Student: The target is a DUF4258 domain-containing protein from Methanocella, and the site lies mostly along its strands.

Target sequence: MADFHRYPIKLSGHAAERLGERFKLYDEDEIRHYIKNAEVVDPFGKEGSIGILQCRFGDRKLRFVCKISEKVLVVITVEEY

Starting nanobody, numbered sequentially like the target: QVQLQESGGGLVQAGGSLRLSCAASGYTGIIYTMGWYRQAPGKEREFVAAIRIVGIIKYADSVKGRFTISRDNAKNTVYLQMNSLKPEDTAVYYCAARLLDNRDVDYWGQGTQVTVSS

Computed backbone of the complex, before any changes:
Amino acid sequence: MADFHRYPIKLSGHAAERLGERFKLYDEDEIRHYIKNAEVVDPFGKEGSIGILQCRFGDRKLRFVCKISEKVLVVITVEEY
Amino acid sequence: QVQLQESGGGLVQAGGSLRLSCAASGYTGIIYTMGWYRQAPGKEREFVAAIRIVGIIKYADSVKGRFTISRDNAKNTVYLQMNSLKPEDTAVYYCAARLLDNRDVDYWGQGTQVTVSS
């Protein structure tokens, strides 16, 4: 099992743009806080596999599509659930 | 190129159940949507069910409450649990996929036959 809580978090340009445009969430430190405290909805497996994280943002649910690559948690995209 | 391989089809009596699987291979990116369509003889292919990578699901009205779609992202595999089968569900069932980086292109499996006898 990957211990992603210790990994640095990298936002893809697409994920960052979508967070800003759709959720008005522009502060990277605030975004990293949400991701670090998110629930695991679909666990990560091997290197490079996809995991799904979920957080609450007010009364909304956000799901982050992520992968772990070279001990970095890469946020690929975000969707409202 | 994405390759999709269906399995789990067969002959079943009305009221019975089948579980279809579809495994995707040959692609190193991310599959955004996986789903199922079906085609009965002499009819056009119709939508059955789809599931997005984040878990958002859509069903055709004709299968709601009887069919359940799920996916295992680690295996790039989608499943269709078909309960309370009717003769009208008889068709070739096709797996379909859309990639995250090109949602305008659909990839299709070769199909698996489901036959429901009364």

How do they meet?

Tutor: Every structure and outcome here is a computed prediction, with no binding measured. The binder's Ile30 rests on target Ile50 and Ile76, its Ile53 on Val65, its Val54 on Arg63 and Glu79, and its Ile56 on Tyr81. Binder Tyr32 and Arg52 also engage Glu79, while framework Asn73 hydrogen-bonds to target Asp42.

Student: What comes of the first round, isoleucine in place of Val54 and threonine in place of Ile57, both in CDR2?

Tutor: The pair is predicted to diminish binding. Val54 makes a backbone hydrogen bond with target Arg63, and Ile57 has no lasting contact. The variant cannot be placed reliably, so contacts offer no explanation. The starting design remains the current lead.

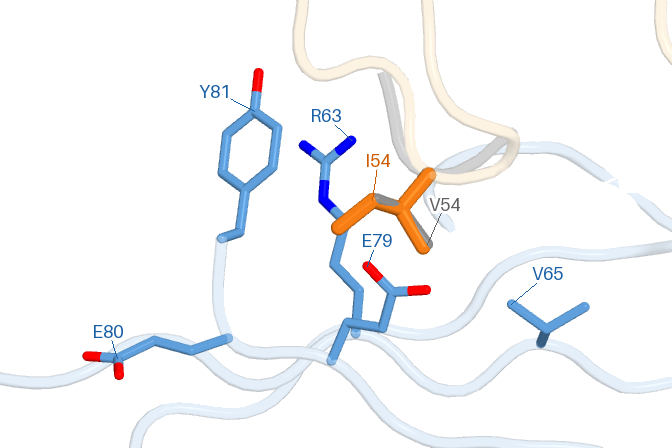
Isoleucine in place of Val54 near target Arg63 and Glu79, with the old side chain gray, the new one orange and target residues blue. Throughout, dashed lines are the polar contacts of just the one model drawn; some don't hold up in repeat predictions, and the text doesn't count them.

Student: And methionine in place of Ile30 in CDR1, with tryptophan in place of Ile56 in CDR2?

Tutor: This is expected to be a weaker binder. The isoleucines lie against target Ile50, Ile76 and Tyr81. Longer or bulkier replacements may fit poorly, but the variant's position is too uncertain to tell.

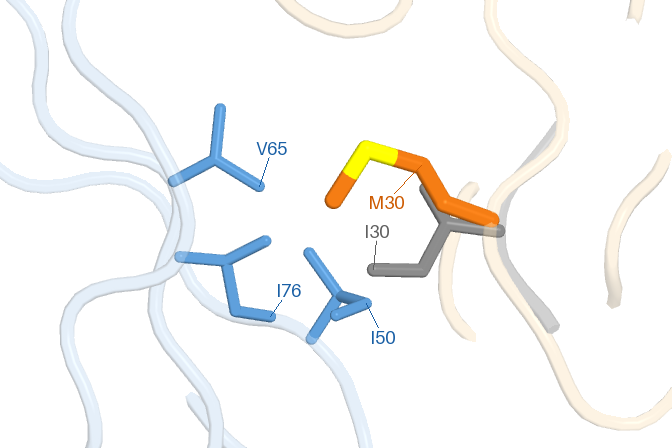
Methionine in place of Ile30, overlaid on the earlier design's pose, with target Ile50, Val65 and Ile76.

Student: What about isoleucine in place of Val54, with tyrosine in place of its neighbour Gly55?

Tutor: That is predicted to boost binding, and it becomes the current lead. Ile54 keeps valine's contacts. Whereas Gly55 only grazes target Arg63 and Tyr81, Tyr55 lies against target Val41 and Asp42 and hydrogen-bonds to Asp42. A ring bearing a hydroxyl plausibly suits this partly greasy, partly acidic patch, though the two mutations share the credit.

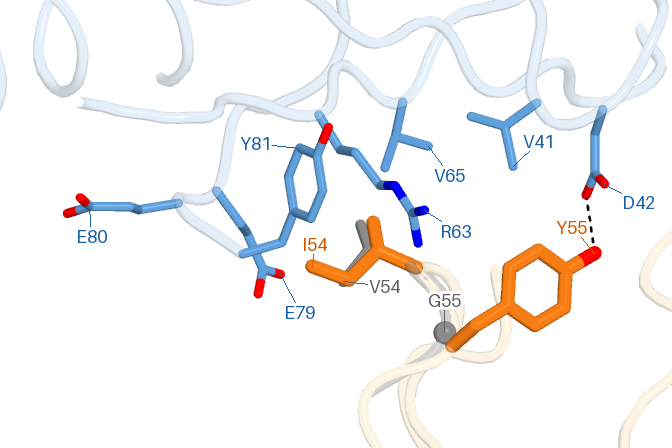
Isoleucine in place of Val54 and tyrosine in place of Gly55, with target Val41, Asp42, Arg63 and Glu79.

Student: Further along CDR2, how does arginine in place of Ile56 fare, with threonine in place of Ile57?

Tutor: The result is expected to be a stronger binder, and both mutations are kept. Arg56 preserves the packing against target Tyr81 and adds a hydrogen bond to the backbone of target Glu80, a likely use for a long chain with a polar tip. Position 57 still has no regular partner. The current lead now contains both mutations from the first round, so context evidently matters.

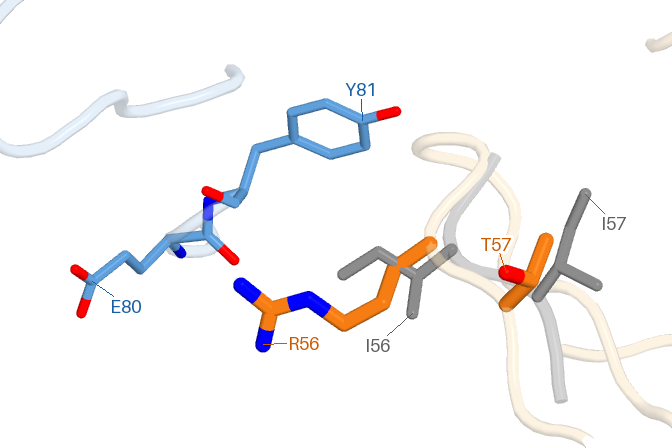
Arginine in place of Ile56 and threonine in place of Ile57, with target Glu80 and Tyr81.

Student: What does lysine in place of Asp106 do in CDR3?

Tutor: It is predicted to boost binding and joins the current lead. Neither side chain touches the target consistently, although binder Arg56 gains a hydrogen bond to the backbone of target Tyr81. The charge reversal might suit the site's acidic residues from a distance, but no contact at position 106 explains the gain.

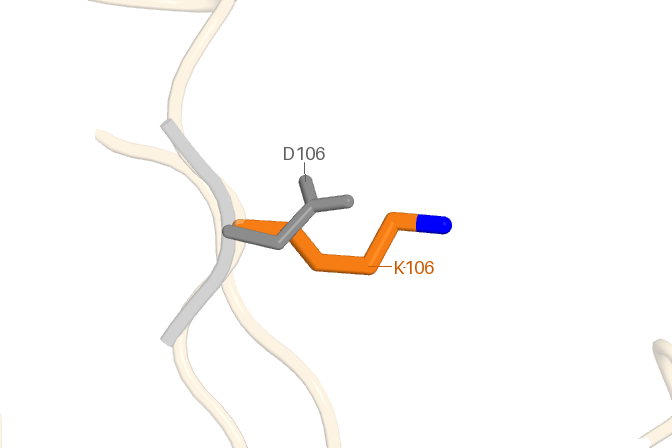
Lysine in place of Asp106, with no target residue near enough to draw.

Student: Back in CDR2, what about asparagine in place of Arg52?

Tutor: This variant is expected to be a weaker binder. Arg52 forms a salt bridge with target Glu79, which the shorter, neutral asparagine hardly reaches. Binder Arg56 also loses its bond to the Tyr81 backbone. With only one mutation involved, the missing charge pair is a likely cause.

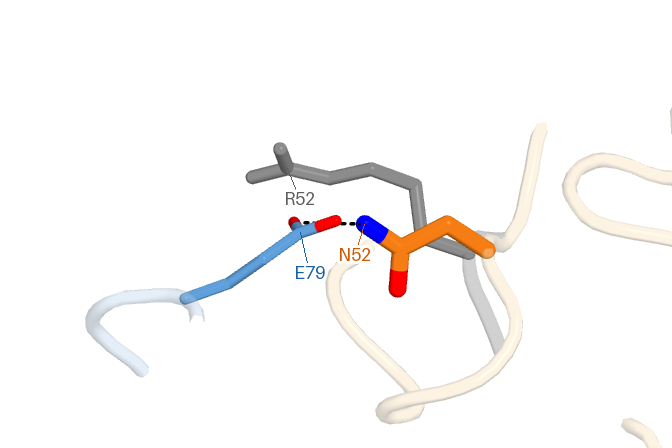
Asparagine in place of Arg52, with target Glu79.

Student: And phenylalanine in place of Leu100 with isoleucine in place of Val105, both in CDR3?

Tutor: Predicted binding is essentially unchanged, so neither is kept. Phe100 settles against target Ile76 and Thr77, which leucine only brushes, and position 105 stays unengaged. Binder Arg56 loses its bond to the Tyr81 backbone, perhaps offsetting the added packing.

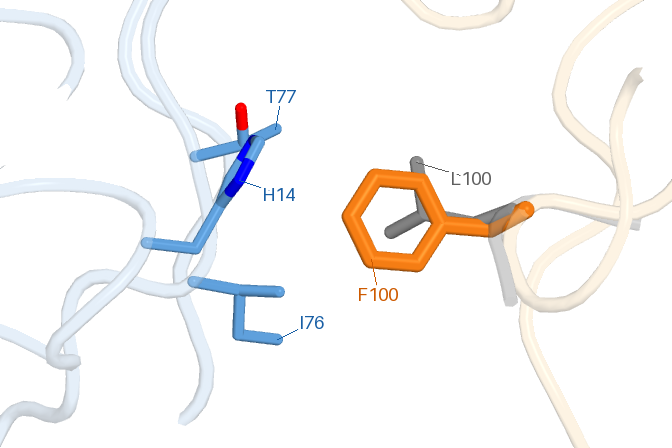
Phenylalanine in place of Leu100, with target His14, Ile76 and Thr77.

Student: What happens with valine in place of Ile54 and glycine in place of Tyr55?

Tutor: Restoring those starting residues is predicted to diminish binding sharply. Valine retains the contacts with target Arg63 and Glu79, but glycine has no side chain to replace tyrosine's hold on target Val41 and Asp42. That points toward Tyr55, without isolating it.

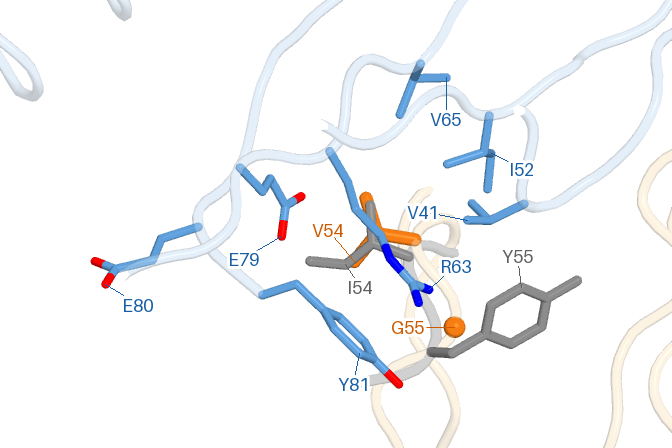
Valine in place of Ile54 and glycine in place of Tyr55, with target Val41, Arg63, Glu79 and Tyr81.

Student: How about leucine in place of Ile54 and arginine in place of Tyr55?

Tutor: That is expected to be a much weaker binder. The old pair spans target Val41, Asp42, Arg63 and Glu79, while the new pair yields no dependable arrangement. Arginine could in principle pair with Asp42, but might also be repelled by Arg63, and leucine branches differently from isoleucine. Either could contribute.

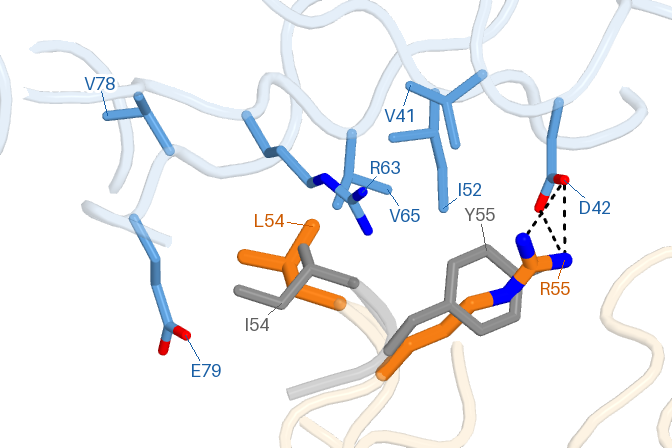
Leucine in place of Ile54 and arginine in place of Tyr55, with target Val41, Asp42, Arg63 and Glu79.

Student: And valine in place of Ile54, with leucine in place of Arg103 in CDR3?

Tutor: Together they are predicted to diminish binding. Leu103 removes a positive charge near target Arg18, ordinarily a relief, but finds no partner itself. Val54 keeps isoleucine's contacts, and binder Arg56 loses its bond to the Tyr81 backbone. The smaller valine may fill its space less well, though the contacts leave the cause unclear.

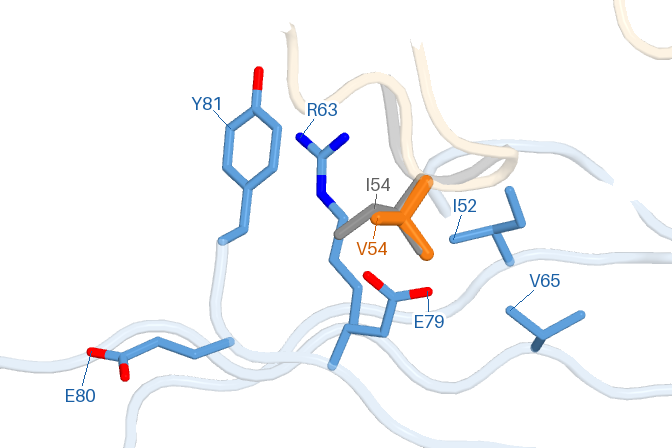
Valine in place of Ile54, with target Ile52, Arg63, Val65 and Glu79.

Student: What of lysine in place of Tyr32 in CDR1, with arginine in place of Ile54?

Tutor: This design is expected to be a far weaker binder. Tyr32 hydrogen-bonds to target Glu79, and Ile54 lies against both Glu79 and target Arg63. The variant has no trustworthy placement. Extra positive charge might attract Glu79, but at position 54 it could also crowd and repel Arg63.

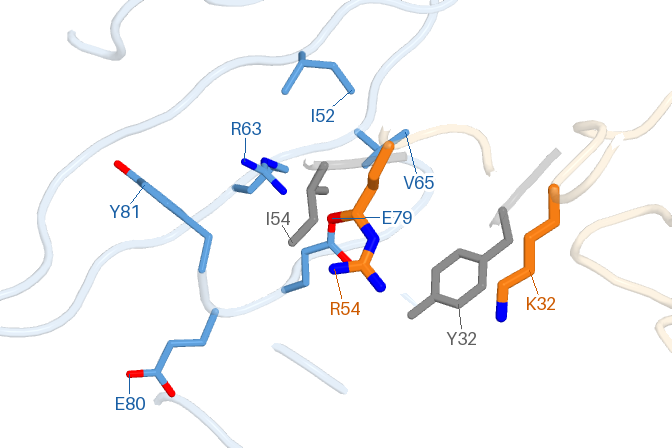
Arginine in place of Ile54 and lysine in place of Tyr32, with target Arg63 and Glu79.

Student: What about leucine in place of Tyr32, with phenylalanine in place of Leu100?

Tutor: This combination is predicted to boost binding and becomes the current lead. Leu32 gives up the hydrogen bond to target Glu79 and scarcely meets the surface, but Phe100 now rests on the target's helical His14 as well as Ile76 and Thr77. Binder Ile30 gains contact with target Val65, and binder Arg103 no longer sits near target Arg18. Since Phe100 brings no gain in its earlier pairing, the smaller residue at 32 may let the loops settle differently.

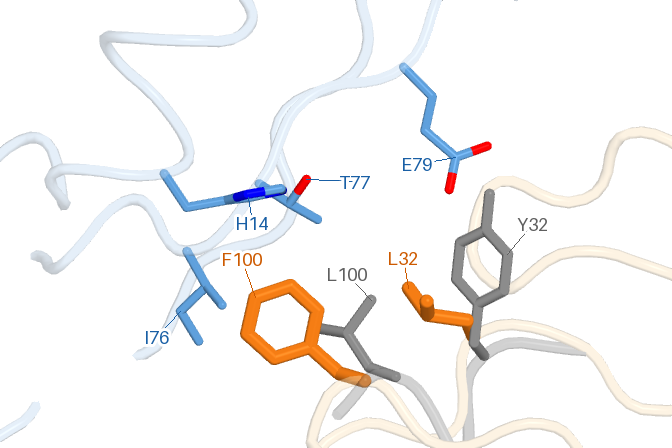
Phenylalanine in place of Leu100 and leucine in place of Tyr32, with target His14, Ile76, Thr77 and Glu79.

Student: How does aspartate in place of Tyr55 fare?

Tutor: On its own, it is predicted to diminish binding greatly. Tyrosine covers target Val41 and hydrogen-bonds to Asp42, whereas the variant cannot be positioned with confidence. Losing the ring and bringing a negative charge toward Asp42 are both plausible reasons.

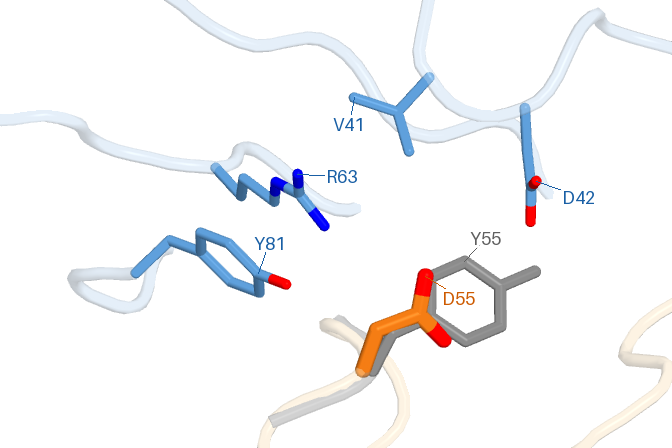
Aspartate in place of Tyr55, overlaid on the earlier design's pose, with target Val41, Asp42, Arg63 and Tyr81.

Student: And aspartate in place of Ile30, with threonine in place of Ile54?

Tutor: The variant is expected to be a much weaker binder. Asp30 keeps target Ile50 and forms a salt bridge with target Lys67, but loses Val65 and Ile76. Thr54 adds a hydrogen bond to target Glu79 but loses Tyr81, which Ile54 touches in the current lead. The new polar bonds apparently cannot repay the lost packing and the cost of stripping water from polar groups.

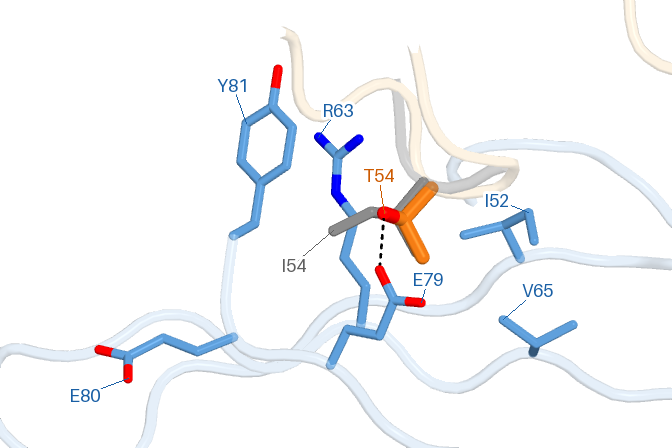
Threonine in place of Ile54, with target Arg63, Glu79 and Tyr81.

Student: What follows from leucine in place of Ile30 and glycine in place of Arg52?

Tutor: They are predicted to diminish binding substantially. Leu30 keeps isoleucine's partners, but Gly52 abandons the salt bridge with target Glu79 and may loosen CDR2. Binder Tyr55 picks up target Ile52, while binder Arg56 comes off target Tyr81. The earlier asparagine result makes position 52 the likelier cause.

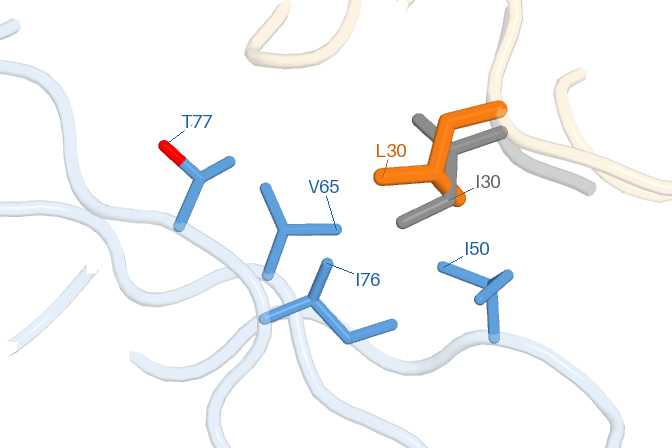
Leucine in place of Ile30, with target Ile50, Val65 and Ile76.

Student: How about glutamine in place of Ile54 and leucine in place of Arg103?

Tutor: A far weaker binder is expected. In the current lead, Ile54 lies against target Arg63, Glu79 and Tyr81, while Arg103 merely skims target His14. That casts suspicion on the flexible, polar glutamine, but there is no reliable arrangement from which to read new contacts.

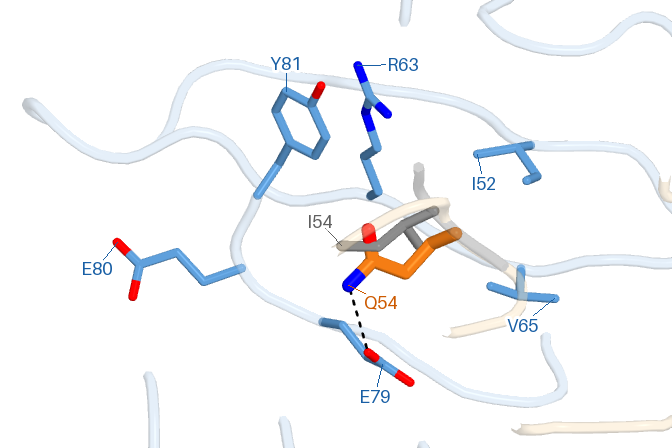
Glutamine in place of Ile54, with target Arg63, Glu79 and Tyr81.

Student: And valine in place of Ile53 with histidine in place of Ile54, side by side in CDR2?

Tutor: This round's mutations are predicted to diminish binding markedly. Val53 still meets target Val65, and His54 keeps isoleucine's contacts while adding a hydrogen bond to the backbone of target Glu80. Binder Ile30, however, loses Val65. Looser hydrophobic packing is possible, though the contacts hardly explain so large a drop.

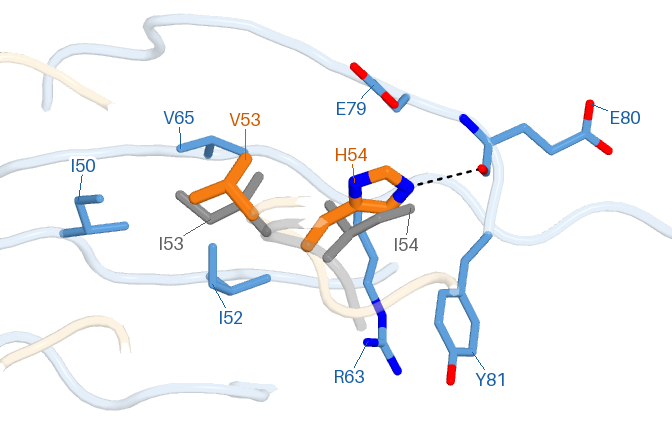
Histidine in place of Ile54 and valine in place of Ile53, with target Arg63, Val65, Glu80 and Tyr81.

Student: What about glutamine in place of Arg52 and valine in place of Ile54?

Tutor: That is expected to be a weaker binder. Neutral glutamine loses the salt bridge with target Glu79, valine no longer reaches target Tyr81, and binder Ile30 slips off target Val65. Both charge pairing and packing probably suffer.

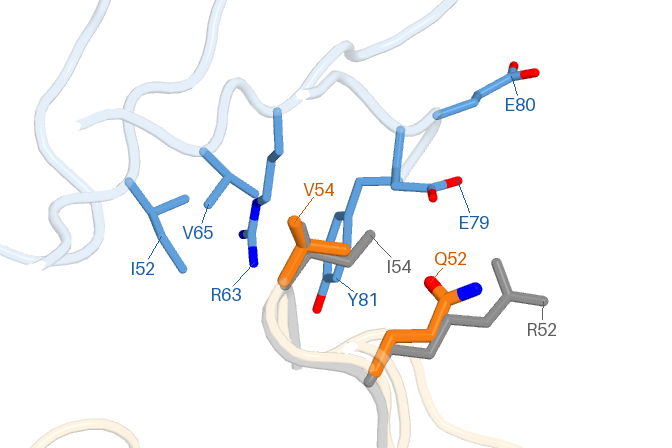
Valine in place of Ile54 and glutamine in place of Arg52, with target Arg63, Val65, Glu79 and Tyr81.

Student: And glycine in place of Tyr55, with tyrosine in place of Phe100?

Tutor: These are predicted to diminish binding steeply. Glycine again forfeits target Val41 and Asp42. Tyr100 keeps target His14 and Ile76 and hydrogen-bonds to the Ile76 backbone, but loses Thr77, while binder Ile30 loses target Val65. The result fits the other losses of Tyr55, so tyrosine at 100 cannot be judged separately.

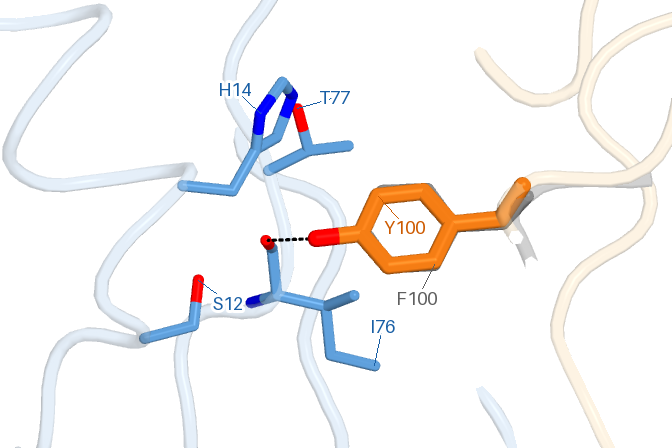
Tyrosine in place of Phe100, with target Ser12, His14, Ile76 and Thr77.

Student: Which design comes out best overall?

Tutor: It is the current lead from round twelve, which is expected to be a much stronger binder than the start and has a confidently predicted interface. It carries forward Leu32, Ile54, Tyr55, Arg56, Thr57, Phe100 and Lys106.

Final sequence: QVQLQESGGGLVQAGGSLRLSCAASGYTGIILTMGWYRQAPGKEREFVAAIRIIYRTKYADSVKGRFTISRDNAKNTVYLQMNSLKPEDTAVYYCAARLFDNRDVKYWGQGTQVTVSS

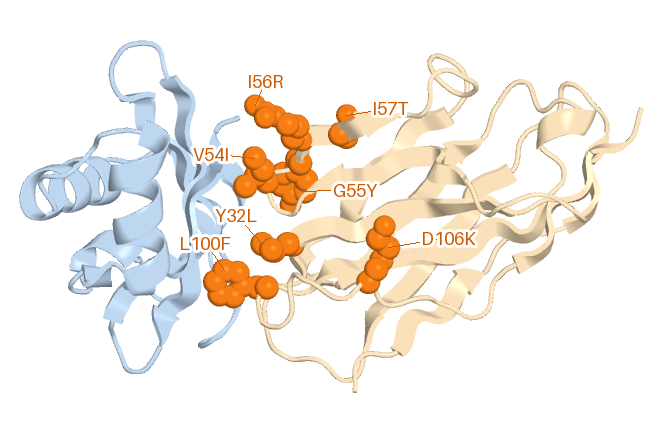
The whole final complex, with the target pale blue, the binder pale orange and side chains that differ from the start as orange spheres.

Student: So what does this target want from a binder?

Tutor: The predictions favor an interface centred on CDR2. Single mutations give the clearest support to arginine at 52, pairing with target Glu79, and tyrosine at 55, offering a ring and a hydrogen bond to target Val41 and Asp42. Paired mutations suggest isoleucine at 54, against target Arg63, Glu79 and Tyr81, and arginine at 56, reaching target Glu80 and Tyr81.

Around that core, they favor hydrophobic side chains at 30 and 53 over target Ile50, Val65 and Ile76, and phenylalanine at 100 when leucine occupies 32. Lysine is preferred to aspartate at 106, and framework Asn73 keeps its bond to target Asp42.

They argue against neutral replacements for Arg52, removing the ring at 55, and polar or charged residues at 30 and 54, where variants fare much worse even when they gain a hydrogen bond or salt bridge.